The starting design was a 124-residue nanobody against the UPF0122 protein DV867_00720 from Fusobacteriia. Nothing was measured at the bench: all structures and effects on binding here were computed.

Target sequence: MELKEFLEISILLGYYGNLLSDKQRTYMEEHFEDDFSLSEIAKSHGISRQAVYDNIKRGIKILKGYEEKIGFLKREKEIRDSLKELKADYSEAKLDSLIASFDI

Starting nanobody: EVQLVESGGGLVQPGGSLTLSCAASGFTLRKRIVAWYRQAPGKKRELVAGIYRRRQKFYMDSVKGRFTISRDNAKNSVYLQMNSLRAEDTAVYYCATNSRGSLLSYLDEDFDLWGQGTLVTVSS

Numbering is sequential along each chain, with no antibody scheme. The nanobody's Ile33 in CDR1 and Tyr52, Gln56 and Phe58 in CDR2 covered a hydrophobic helical patch formed by target Leu3, Phe6 and Leu7. Its Arg53, Arg54 and Arg55 faced the target's acidic Glu33, Asp35 and Glu40. In CDR3, Leu103, Leu104 and Leu107 gathered around target Ile11, while Asp108 and Asp110 paired with target Arg80 and Lys84.

## Round 1: R55N

With R55N introduced, the predicted verdict was weaker binding, so the starting design remained the incumbent. Arg55 in CDR2 had formed a salt bridge with target Glu40, whereas the asparagine could not be placed reliably. A short, neutral side chain probably lacked the reach and charge to serve this acidic region.

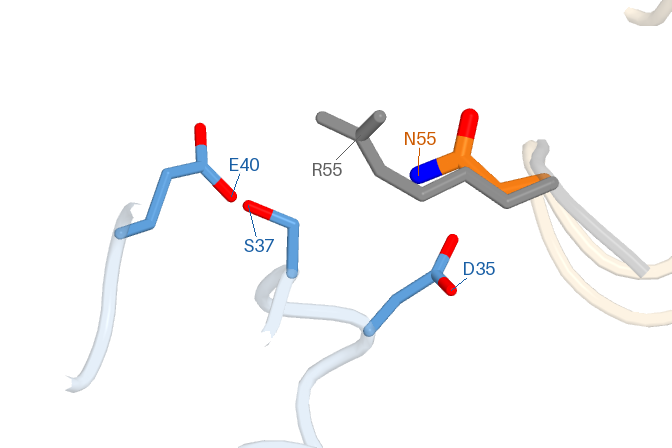
R55N near target Asp35, Ser37 and Glu40, with the old side chain in gray, the new one in orange and target residues in blue. These views use one predicted model apiece and draw its polar contacts as dashes; a bond that most other predictions lack is treated as absent in the text.

## Round 2: I33F

The nanobody with I33F was expected to bind more tightly, and it became the incumbent. Ile33 in CDR1 had rested against target Leu7, while the phenylalanine lay against target Leu3. The larger aromatic side chain may have covered this hydrophobic patch more fully.

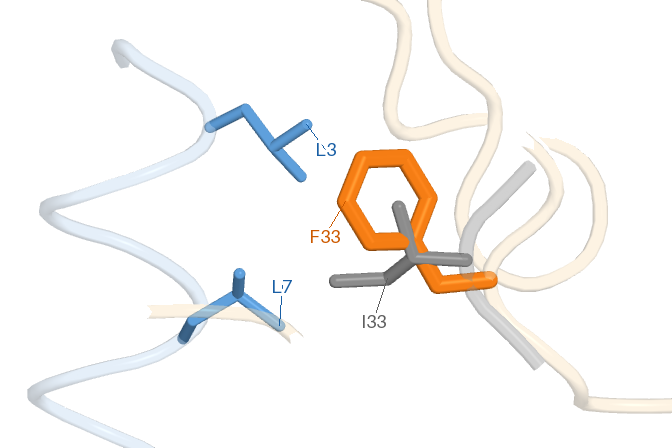
I33F beside target Leu3 and Leu7.

## Round 3: D108Y

The computed effect of D108Y was roughly neutral, and the incumbent stayed. Asp108 in CDR3 had made salt bridges with target Arg80 and Lys84; the tyrosine leaned on target Lys77 and Arg80. Packing a ring along those long side chains plausibly made up for the lost charge pairing.

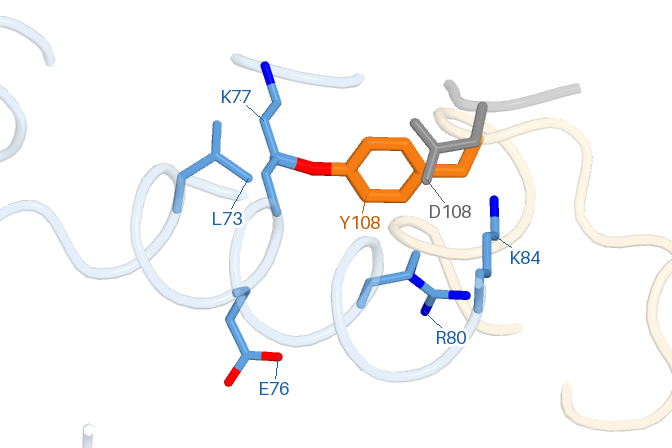
D108Y with target Leu73, Glu76, Lys77, Arg80 and Lys84.

## Round 4: R54F

When R54F went in, the prediction was a large loss of binding, and it was discarded. Arg54 in CDR2 had held target Asp35 through a salt bridge and hydrogen bonds involving each residue's backbone. The phenylalanine's position was uncertain, but a nonpolar ring seemed a poor partner for an acidic loop.

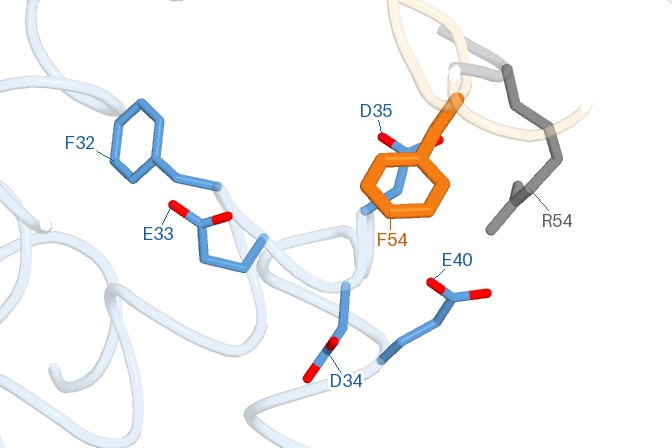
R54F laid onto the earlier design's pose, near target Glu33, Asp34, Asp35 and Glu40.

## Round 5: Y52M

The Y52M variant was predicted to bind less tightly than the incumbent, so Tyr52 stayed. This CDR2 ring had packed against target Phe6 and Leu7, and no dependable placement emerged for methionine. Hydrophobicity alone was apparently insufficient, perhaps because a flexible chain lacks a ring's broad, rigid face.

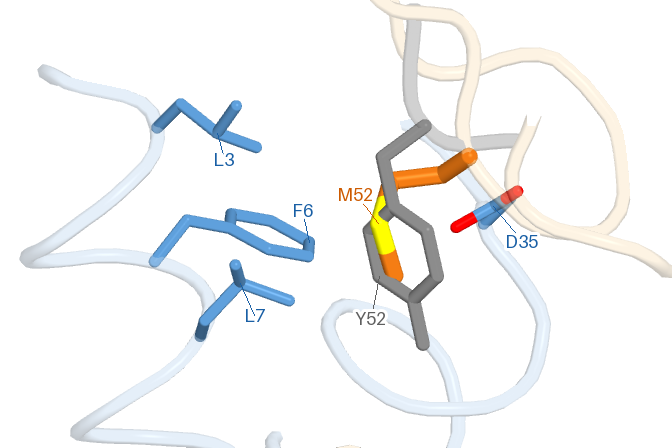
Y52M with target Leu3, Phe6, Leu7 and Asp35.

## Round 6: Y106L

The modelled effect of Y106L on binding was unfavorable, and it was dropped. Tyr106 in CDR3 had only grazed target Leu7. Leucine packed against that residue, and the nanobody's Ser105 gained a hydrogen bond to target Arg80. These apparent gains did not explain the result.

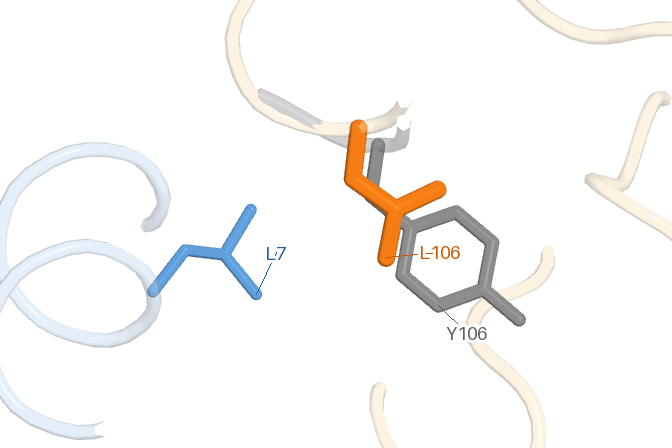
Y106L beside target Leu7.

## Round 7: Y52R

With Y52R, the predicted verdict was severe impairment, leaving the incumbent in place. The tyrosine had covered target Phe6 and Leu7, while arginine had no well-defined position. Putting a charge against this nonpolar surface could explain why it fared worse than methionine.

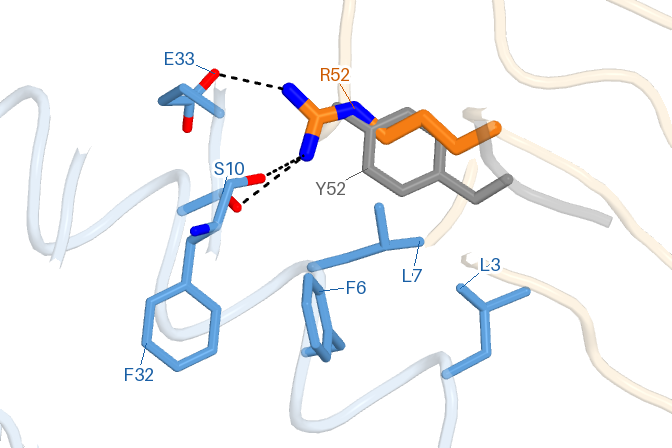
Y52R with target Leu3, Phe6, Leu7, Ser10, Phe32 and Glu33.

## Round 8: L107Q

The nanobody carrying L107Q was expected to bind far more weakly and was not kept. Leu107 in CDR3 had nestled against target Lys4 and Glu8; glutamine could not be positioned with confidence. Even charged residues have hydrocarbon stems, and these probably suited leucine better than a polar amide.

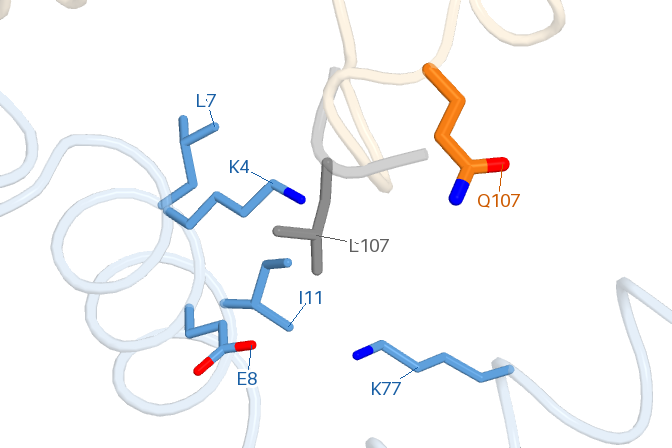
L107Q laid onto the earlier design's pose, among target Lys4, Leu7, Glu8, Ile11 and Lys77.

## Round 9: R54K

R54K had essentially no computed effect on binding, so arginine stayed. Lysine kept the hydrogen bond from its own backbone to target Asp35, but lost the salt bridge and the bond to that residue's backbone. This suggested that a flexible, positive side chain could suffice without arginine's exact contacts.

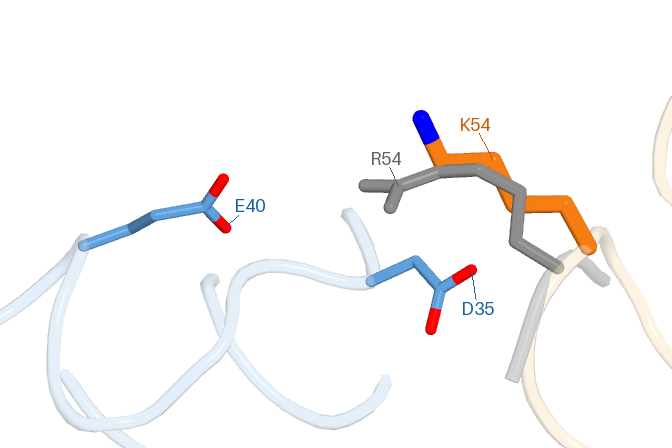
R54K near target Asp35 and Glu40.

## Round 10: S105A

Introducing S105A left predicted binding about the same, and the incumbent stood. Ser105 in CDR3 only brushed target Arg80 in this design, as did alanine, so the hydroxyl seemed to contribute little at this stage.

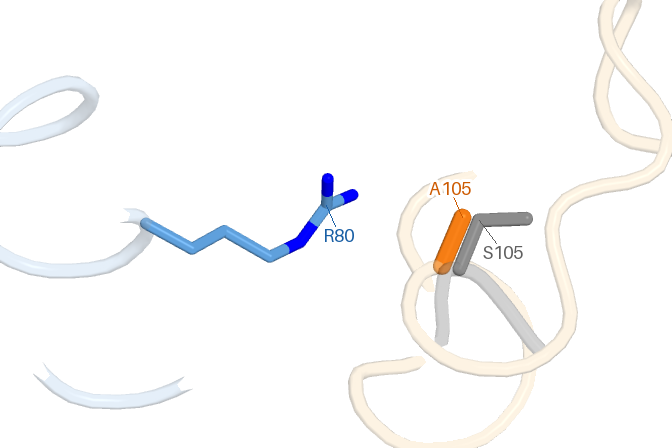
S105A beside target Arg80.

## Round 11: R53H

The R53H variant was predicted to bind far more tightly and became the incumbent, with I33F retained. Arg53 in CDR2 had lain against target Glu33 and Asp35, hydrogen bonding to the Glu33 backbone. Histidine packed against target Phe6 and Asp35 and bonded to the backbone of target Phe32.

Elsewhere, the nanobody's Lys31 gained a salt bridge to target Asp34, its Arg55 switched from target Glu40 to Asp35, and its Ser105 gained a hydrogen bond to target Arg80. A compact, polar ring may have fitted the boundary between hydrophobic helix and acidic loop better, letting its neighbors settle.

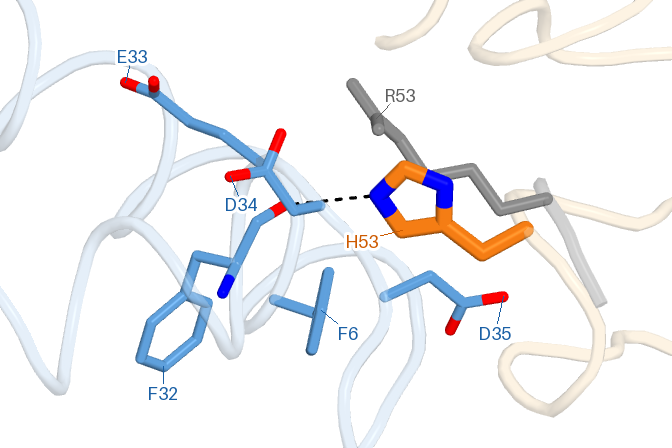
R53H with target Phe6, Phe32, Glu33, Asp34 and Asp35.

## Round 12: D108Y

On the new incumbent, D108Y again came out about neutral for predicted binding and was not adopted. Tyrosine traded the salt bridges to target Arg80 and Lys84 for packing against Lys77 and Arg80, and removed a negative charge near target Asp81. That may have offset further losses: the nanobody's Leu104 left target Ile11, and its Asp110 no longer paired with target Lys84.

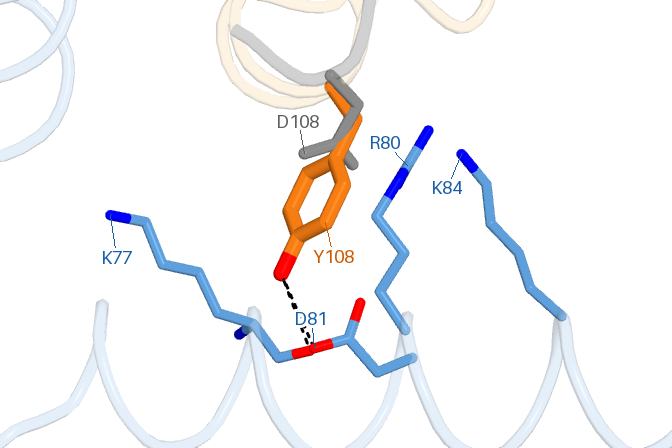
D108Y with target Lys77, Arg80, Asp81 and Lys84.

## Round 13: D110E

With D110E in CDR3, the computed verdict was little change, so aspartate stayed. Glutamate preserved the salt bridges to target Arg80 and Lys84 and also packed against the latter. The nanobody's Leu104 gained contact with target Lys77, while its Tyr106 lost contact with target Leu7. Those flexible basic partners apparently accommodated either length of acid.

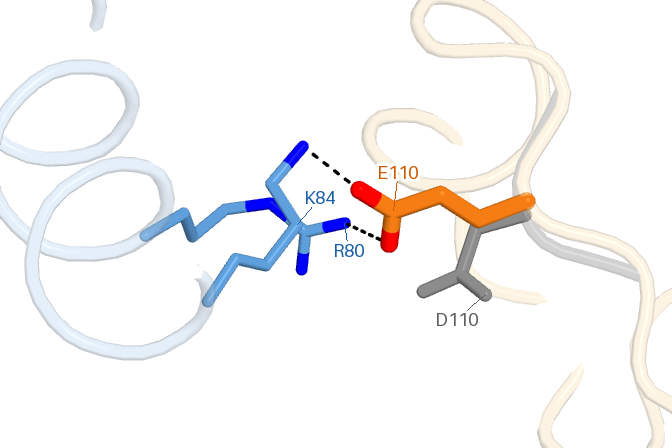
D110E beside target Arg80 and Lys84.

## Round 14: R54F

The nanobody with R54F was again expected to bind much more weakly than the incumbent and was set aside. Of arginine's links to target Asp35, phenylalanine kept only the hydrogen bond from its own backbone. The nanobody's His53 gained contacts with target Glu33 and its Arg55 a backbone hydrogen bond to target Asp35, while its Leu104 left target Ile11. Lysine had lost the same links to Asp35 harmlessly, so the likelier problem was replacing a flexible cation with a bulky nonpolar ring.

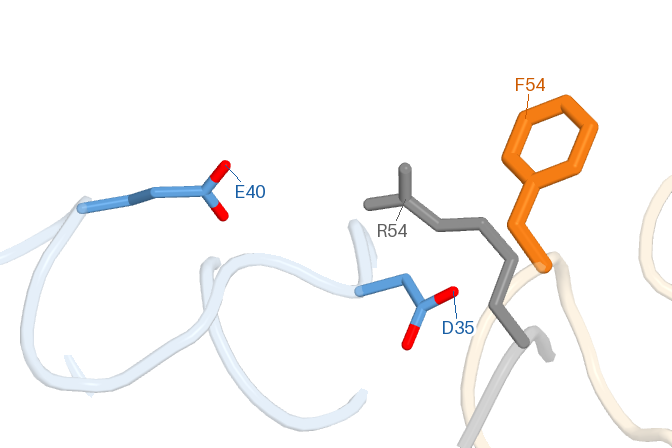
R54F near target Asp35 and Glu40.

## Round 15: D108K

The predicted effect of D108K was strongly unfavorable, and Asp108 stayed. Lysine paired with target Asp81 and lay against Arg80, but the salt bridges to target Arg80 and Lys84 disappeared. CDR3 also lost packing, from Leu104 to target Ile11 and from Tyr106 and Leu107 to target Leu7. Since neutral tyrosine was tolerated, repulsion from the basic patch seemed a better explanation than loss of the acid.

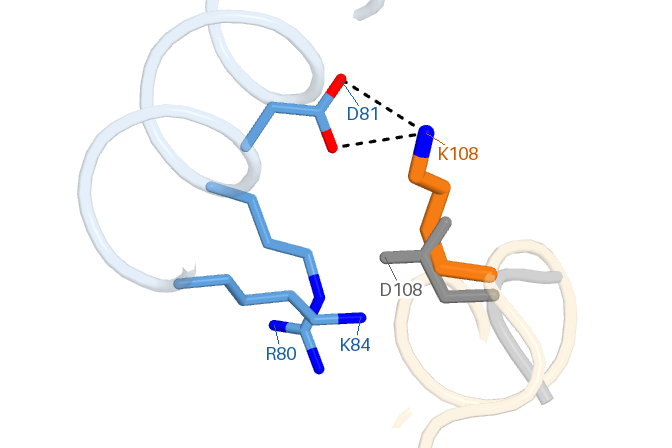
D108K with target Arg80, Asp81 and Lys84.

## Round 16: Q56P

Once Q56P was introduced, modelled binding fell sharply, and the incumbent stood. Gln56 in CDR2 had rested on target Phe6, and proline's placement was unresolved. Proline restricts the backbone and lacks an amide hydrogen, so it may have distorted the loop.

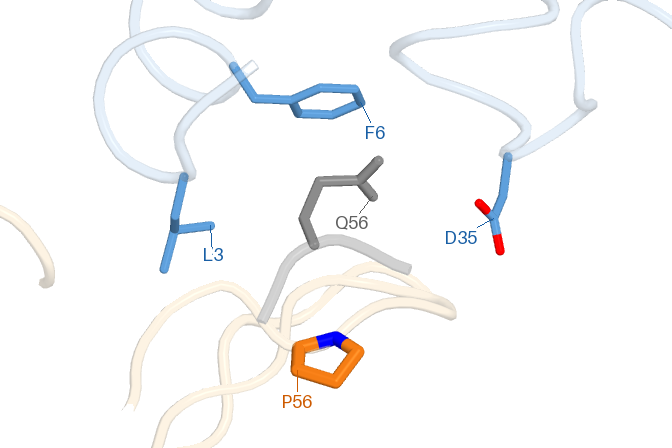
Q56P laid onto the earlier design's pose, near target Leu3, Phe6 and Asp35.

## What the predictions favored

The best design carried I33F and R53H. It was predicted to bind far better than the start, with moderate confidence in the modelled interface.

Final nanobody: EVQLVESGGGLVQPGGSLTLSCAASGFTLRKRFVAWYRQAPGKKRELVAGIYHRRQKFYMDSVKGRFTISRDNAKNSVYLQMNSLRAEDTAVYYCATNSRGSLLSYLDEDFDLWGQGTLVTVSS

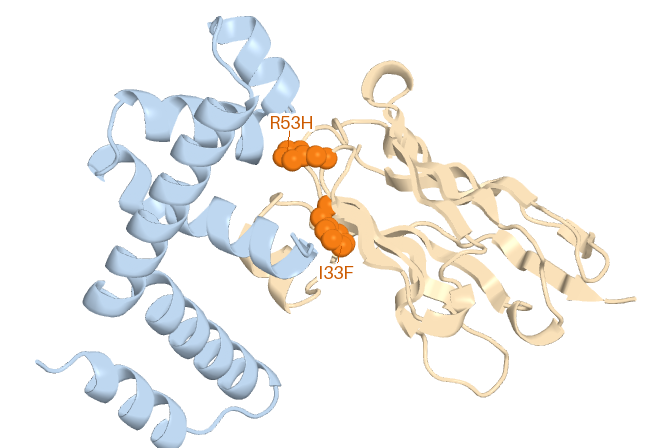
The whole final complex, with the target in pale blue, the nanobody in pale orange and the side chains changed by I33F and R53H as orange spheres.

Over the target's hydrophobic helix, from Leu3 to Ile11, the predictions favored aromatic rings at nanobody positions 33 and 52, leucine at 107 and, for unclear reasons, tyrosine over leucine at 106. The nanobody's Phe58, Leu103 and Leu104 also packed there but were never varied.

At the acidic stretch around target Asp35, they favored histidine at nanobody position 53, the largest gain, followed by long positive side chains: arginine or lysine at 54 and arginine at 55. The region facing target Arg80 and Lys84 was more forgiving, accepting serine or alanine at nanobody position 105, aspartate or tyrosine at 108, and either acid at 110.

The largest predicted losses, and so the choices to avoid in the binder, were a positive charge at 52 or 108, a nonpolar ring at 54, proline at 56 and a polar amide at 107.